Q: The target is a YlbF family regulator from Eubacteriales, with this sequence: MEIMEAAHELGNLIKKSEQYVNLKESEALALKDSEGVQLLNDLRILQSEYNKAIKEKLGNEAITSLKHLVEMKQEEIFEYRPTGLFVKAKNEFDAFMKEINDKIIEGITGEAPSCKSGGCSGCKSCGH

The starting minibinder is: SPSSAFWQLMFLLFIGFYLIKILDRIISSSDDDDSEEAIEEIMEILDYFQEAQDEAMEEILNS

Predicted complex (target, then binder):
Amino acid sequence: MEIMEAAHELGNLIKKSEQYVNLKESEALALKDSEGVQLLNDLRILQSEYNKAIKEKLGNEAITSLKHLVEMKQEEIFEYRPTGLFVKAKNEFDAFMKEINDKIIEGITGEAPSCKSGGCSGCKSCGH
Amino acid sequence: SPSSAFWQLMFLLFIGFYLIKILDRIISSSDDDDSEEAIEEIMEILDYFQEAQDEAMEEILNS
Repeated sequence: MEIMEAAHELGNLIKKSEQYVNLKESEALALKDSEGVQLLNDLRILQSEYNKAIKEKLGNEAITSLKHLVEMKQEEIFEYRPTGLFVKAKNEFDAFMKEINDKIIEGITGEAPSCKSGGCSGCKSCGH
Repeated sequence: SPSSAFWQLMFLLFIGFYLIKILDRIISSSDDDDSEEAIEEIMEILDYFQEAQDEAMEEILNS
């Protein structure tokens, strides 16, 4: 198998993976969810208000209150399922791609990534 | 594209959130000339990202 053919087949396997399918499905659902889009817009506006409060020198109490509102809205976005599920799916896909990259590096160097104790069944890197 | 703008907006909002967290720590911990200059520099960066947020939101709403 030629290297470019192998790379293309890897892409096909990634496209069929649970991690990629979950990412694309969660992205599509979040984009179509008007309440989720409104939460993002609310956060954008709150961040702008925080910035304006500093520029207009409204005082530490006003700035601290706006920071708290920003933090609460950020948490709302994580807790609301369409937006929260997208964030989780993105993080899982990024971790999956890192694992794939680590396997590619292992193939190049001949060395397995280091294992944490209890996290790798009977595995220990030898010969490096 | 609207899905690209959606991801961009989420990313820009997370950056904006972290910049606000940094600003809050600087404002709370010090009032000297060095902290005021750092605040102004971070504010310029935040303004840049807020403009990008606005553009991404408009693309989403126009789709």

A: All structures and binding outcomes here are computed from modelled complexes, not measured.

Q: What do the binder mutations Leu13Gln and Gln53Trp do to predicted binding?

A: Decline, a large one. In helix 1, Leu13 lies against target Leu40, Leu43 and Arg44; glutamine keeps only Leu43, probably suiting that greasy patch poorly. In helix 2, Trp53 reaches target Leu43 but loses the hydrogen bond to Gln47.

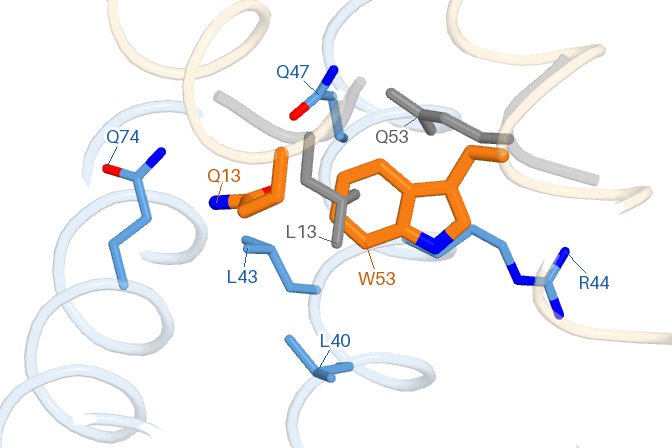
Leu13Gln and Gln53Trp near target Leu40, Leu43, Arg44 and Gln47, with old side chains gray, new ones orange and target residues blue. Here and below, any dashes link polar atoms that lie close in one sampled model; some don't hold up in repeat predictions, and the text doesn't count them.

Q: Do Phe14Tyr and Gly16Lys, in helix 1, raise, lower or preserve predicted binding?

A: They lower it sharply. Phe14 rests on target Gln74, Phe78 and Val87, whereas tyrosine finds no lasting contact, perhaps because its hydroxyl is costly to bury. Lys16 leans on target Gln47, which glycine only grazes.

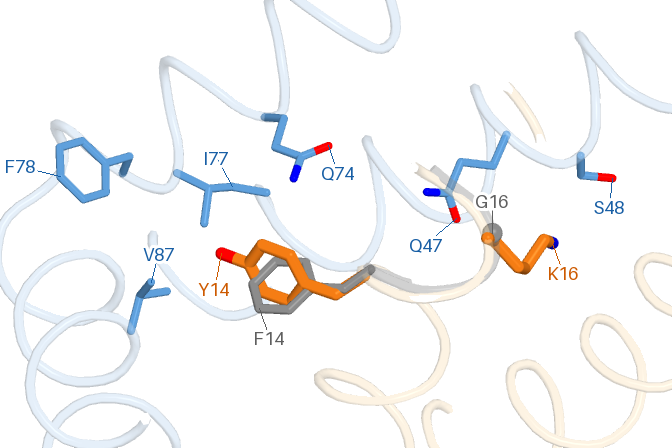
Phe14Tyr and Gly16Lys with target Gln47, Gln74, Phe78 and Val87.

Q: Do Phe6Val and Ile27His in helix 1, with Ile60Tyr in helix 2, make the modelled complex less stable?

A: Yes, much less. Phe6 covers target Ala30, Leu31, Leu40 and Phe86; valine, seemingly too short, reaches only Leu31. His27 keeps target Ile54, and Tyr60 adds Leu31 to its Val37 contact.

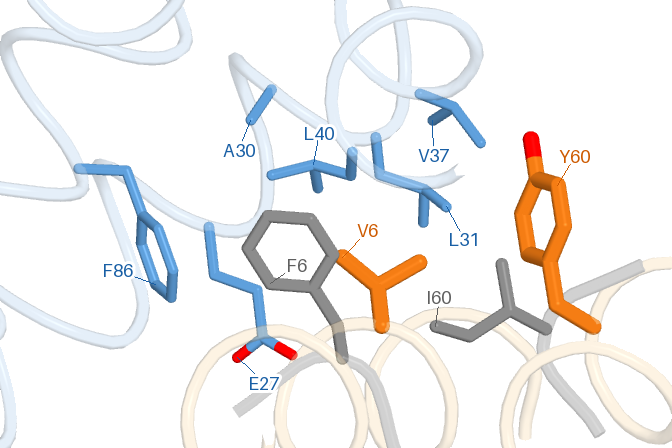
Phe6Val and Ile60Tyr with target Ala30, Leu31, Val37, Leu40 and Phe86.

Q: Is the trial with Phe14Pro, Gly16Leu and Gln53Met an improvement on the parent, the running best?

A: No, it is predicted to be on par. Pro14 loses the ring's contacts, Leu16 only brushes target Gln47, and Met53 keeps Arg44 without the Gln47 hydrogen bond. Binder Trp7 gains a bond to target Glu27, but the contacts don't really explain the tie.

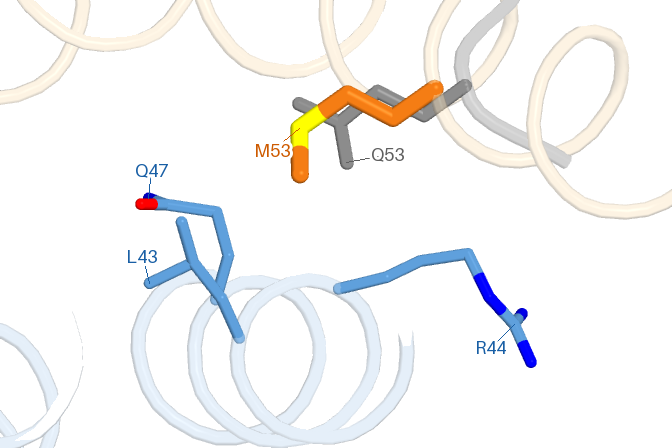
Gln53Met with target Leu43, Arg44 and Gln47.

Q: Do Met10Thr in helix 1 and Ile60Thr strengthen predicted binding?

A: No, it gets far weaker, and the binder's placement becomes uncertain. In the parent, Met10 touches target Leu40 and Phe86, and Ile60 touches Val37. Short, polar threonines plausibly cover these hydrophobic spots poorly.

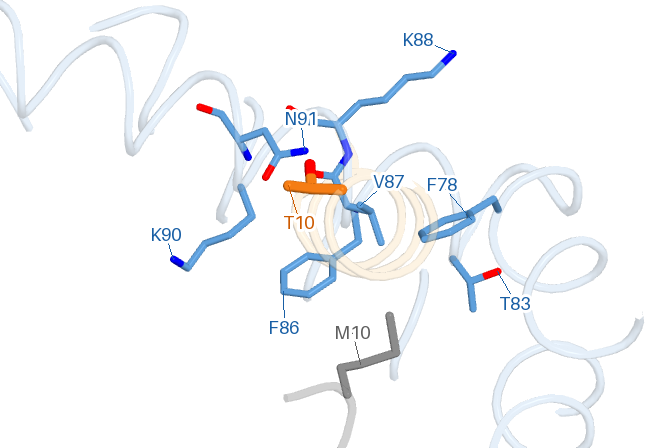
Met10Thr, laid onto the parent's pose, near target Phe86, Val87 and Lys90.

Q: With Phe17Asn in helix 1 and Met43Ser in helix 2, does predicted binding drop?

A: No, it climbs, and this becomes the parent. Phe17 lies against target Val70, Glu71 and Gln74; asparagine instead hydrogen-bonds to Gln47 and Gln74. Ser43 trades methionine's packing against target Asn51, Ile54 and Lys55 for hydrogen bonds to Asn51. Small polar groups seem to suit these target amides, though neither mutation is tested alone.

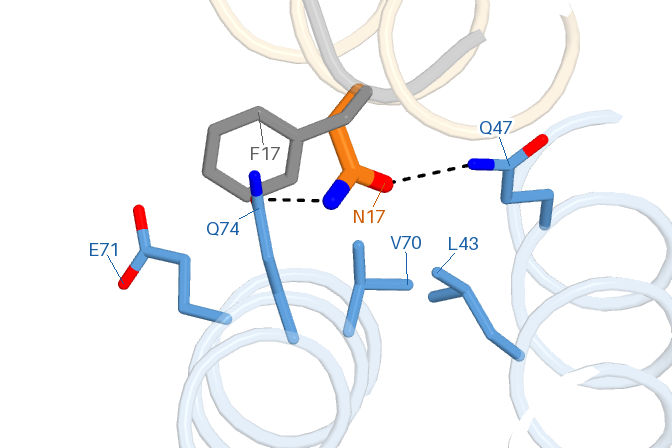
Phe17Asn with target Leu43, Gln47, Val70, Glu71 and Gln74.

Q: What is the predicted effect of Ile20Tyr in helix 1 and Glu36Tyr in helix 2?

A: A steep decline. Ile20 fits among target Gln47, Tyr50 and Val70. Tyrosine bonds to the Gln47 backbone but loses Val70, and binder Asn17 loses its own Gln47 bond, suggesting crowding. Position 36 has little target contact either way.

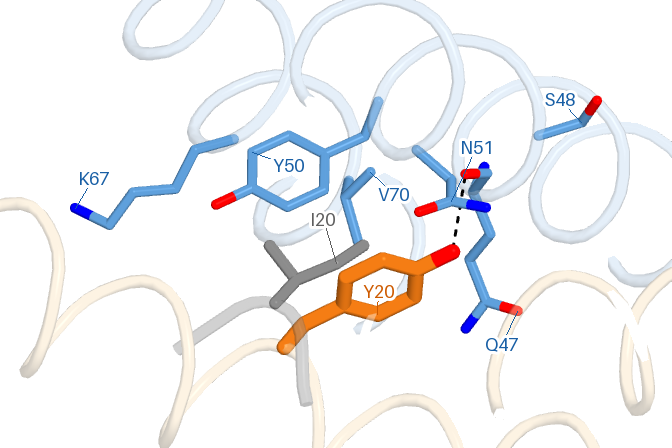
Ile20Tyr with target Gln47, Tyr50 and Val70.

Q: Do Phe6Leu, Trp7Tyr and Gly16Val, all in helix 1, raise, lower or preserve predicted binding?

A: They raise it, and all are carried forward. Leu6 keeps target Ala30, Leu31 and Phe86, exchanging Leu40 for Glu27. Trp7 rests on target Phe86 and Lys90; tyrosine keeps Lys90, adds Leu23 and hydrogen-bonds to Asp94, a natural partner for a hydroxyl. Val16 settles against target Gln47. Any of these could contribute.

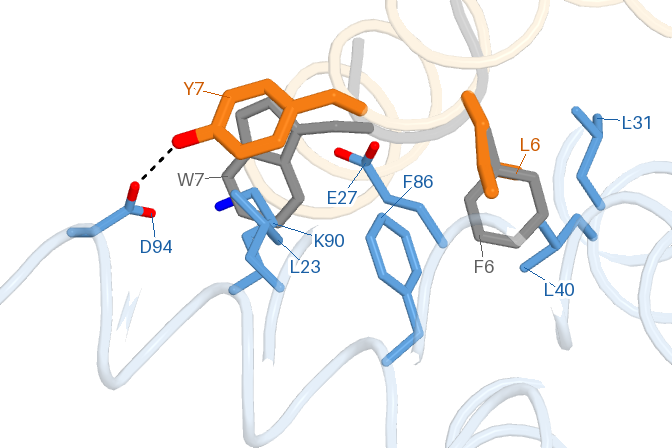
Phe6Leu and Trp7Tyr with target Leu23, Glu27, Leu31, Phe86, Lys90 and Asp94.

Q: Do Ser3Lys, near the start of helix 1, and Ile20Trp destabilize the modelled complex?

A: Yes, greatly. Lys3 touches target Leu31, which serine only skims. Trp20 gains target Lys67 and Glu71 but leaves Gln47, while binder Leu6 and Tyr7 lose contacts. A bulky ring at 20 may shift the helix.

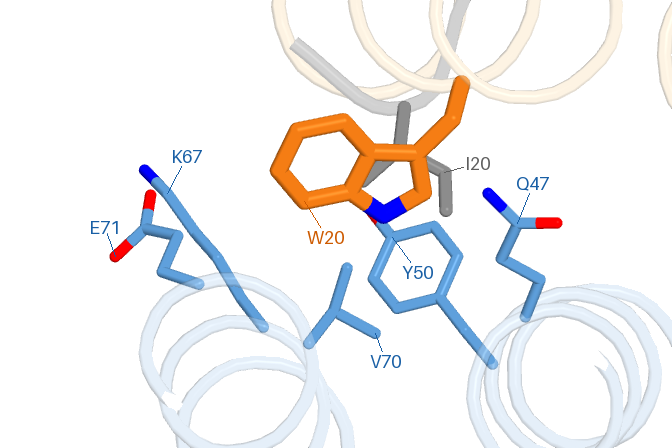
Ile20Trp with target Gln47, Tyr50, Lys67, Val70 and Glu71.

Q: Do Asn17Met, Leu46Trp and Ile60Phe improve on the parent?

A: No, they are predicted to be a big step backward. Met17 touches target Val70 and Gln74 but cannot replace asparagine's hydrogen bonds, a likely cost. In helix 2, Trp46 spreads from target Asn51 onto Gln47 and Tyr50, while Phe60 keeps Leu31 and Val37.

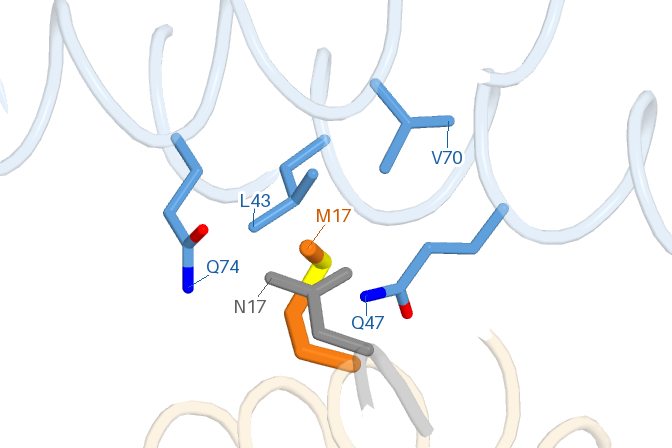
Asn17Met with target Gln47, Val70 and Gln74.

Q: Do Leu9Lys and Phe14Glu, in helix 1, strengthen predicted binding?

A: No, it gets much weaker. Lys9 leaves target Leu40 and sits near the positive Arg44. Glu14 abandons target Phe78 and Val87, forming a salt bridge with Lys90 but approaching the negative Asp94. Repulsion and lost hydrophobic contact probably outweigh the bridge.

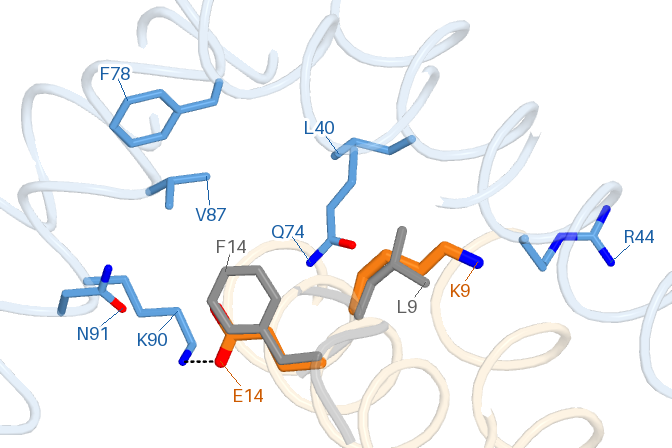
Leu9Lys and Phe14Glu with target Leu40, Arg44, Phe78, Val87 and Lys90.

Q: With Leu13Lys, Val16Tyr and Ile60Leu, does predicted binding drop?

A: Yes, heavily. Lys13 gives up target Leu40, Leu43 and Arg44, again suggesting that this patch disfavors polar side chains. Tyr16 keeps target Gln47, while Leu60 loses Val37 and scarcely reaches Leu31.

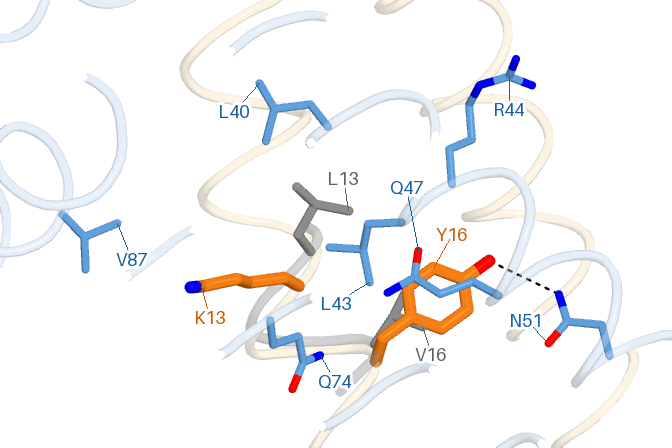
Leu13Lys and Val16Tyr with target Leu40, Leu43, Arg44 and Gln47.

Q: What is the predicted effect of Leu6Met and Leu23Ile, in helix 1?

A: Essentially none, so the parent stays. Met6 keeps leucine's contacts and adds target Leu40; Ile23 keeps target Tyr50 and adds Ile54. Similar hydrophobic side chains appear tolerated, but extra contacts need not bring a gain.

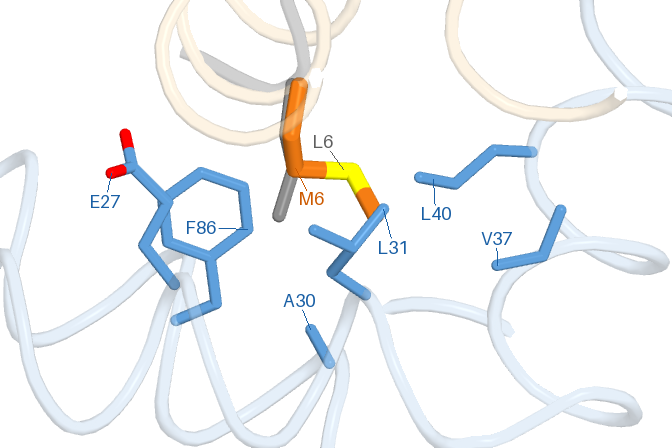
Leu6Met with target Glu27, Ala30, Leu31, Leu40 and Phe86.

Q: Do Tyr7Phe, Leu13Phe and Leu23Tyr raise, lower or preserve predicted binding?

A: They lower it. Without the hydroxyl, Phe7 loses the bond to target Asp94, and it also leaves target Leu23. Phe13 keeps leucine's packing partners but not its backbone bond to target Gln47. Tyr23 adds target Ile54 and Ile63, apparently without making up the loss.

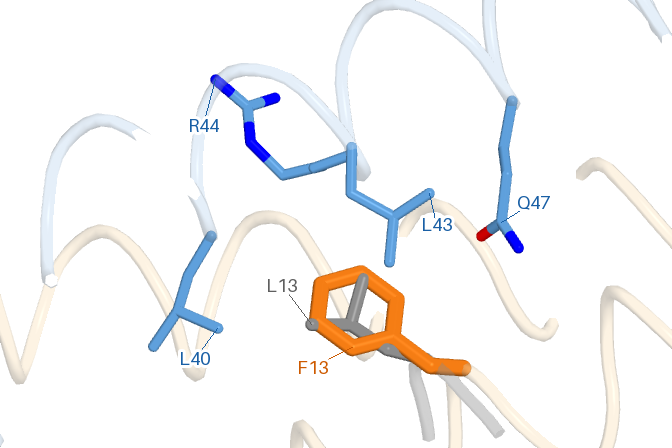
Leu13Phe with target Leu40, Leu43, Arg44 and Gln47.

Q: Do Leu23Trp and Ile60Tyr make the modelled complex less stable?

A: Yes. Trp23 makes only glancing contact with target Tyr50, which leucine lies against. Tyr60 keeps target Leu31 and Val37 and bonds to the Leu31 backbone, but binder Tyr7 loses its bond to target Asp94. The larger rings may disturb how the binder sits.

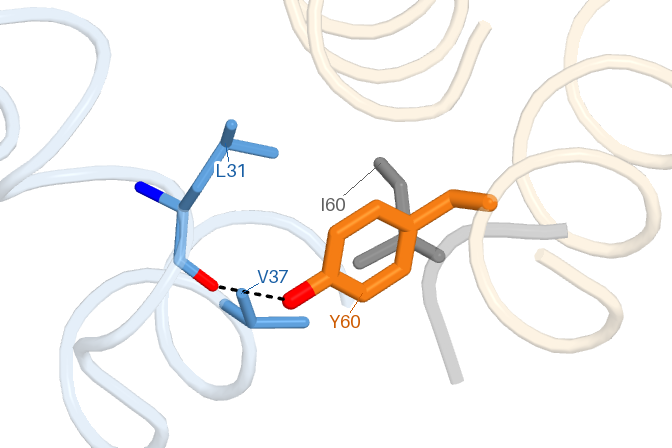
Ile60Tyr with target Leu31 and Val37.

Q: Do Phe11Thr in helix 1 and Asp47Ser in helix 2 improve on the parent?

A: Yes, they are a predicted improvement, and both are kept. Phe11 hardly meets target Lys90, whereas threonine hydrogen-bonds to it. Ser47 keeps aspartate's bond to target Asn51 and replaces the Lys55 salt bridge with a hydrogen bond. Small hydroxyl side chains seem to suit these polar edges, though the credit cannot be divided.

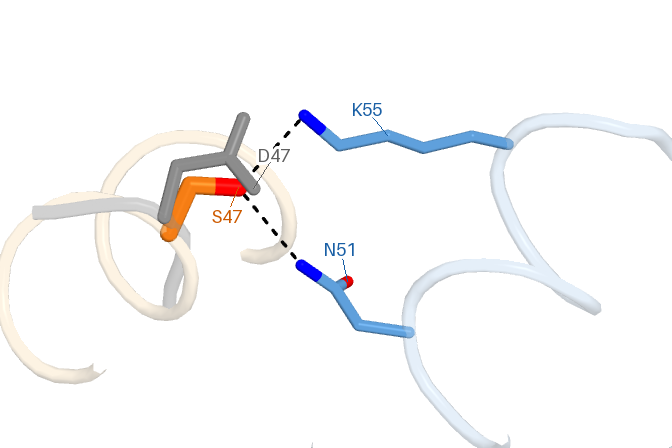
Asp47Ser with target Asn51 and Lys55.

Q: Which design is best overall?

A: The one combining Phe6Leu, Trp7Tyr, Phe11Thr, Gly16Val, Phe17Asn, Met43Ser and Asp47Ser. It is predicted to bind far better than the start, with a confidently modelled interface: SPSSALYQLMTLLFIVNYLIKILDRIISSSDDDDSEEAIEEISEILSYFQEAQDEAMEEILNS

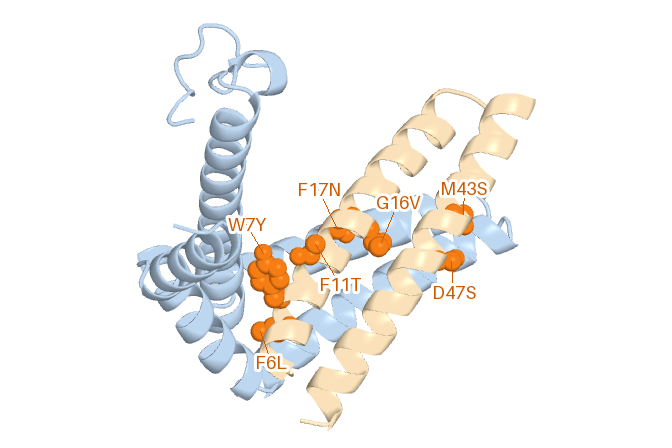
The final complex, with the target pale blue, the binder pale orange and side chains that differ from the start as orange spheres.

Q: What does this target want from a binder?

A: The predictions favor a hydrophobic face on helix 1: leucine or methionine at 6 against target Leu31 and Phe86, Leu9, Met10 and Leu13 around target Leu40, Ile20 against target Tyr50 and Val70, and leucine or isoleucine at 23. Phe14 covers target Phe78 and Val87, although one proline variant holds level. In helix 2, Met57 and Ile60 continue this face.

Around it, they favor hydrogen bonds from binder to target: Tyr7 to Asp94, Thr11 to Lys90, Asn17 to Gln47 and Gln74, and Ser43 and Ser47 to Asn51. Salt bridges join binder Asp24, Glu44 and Asp54 to target Lys67, Lys55 and Arg44, respectively.

They disfavor polar or charged replacements at binder positions 9, 10, 13 and 14, valine at 6, and large rings at 20, 23 and 60. Every trial combines mutations, so each preference is an inference.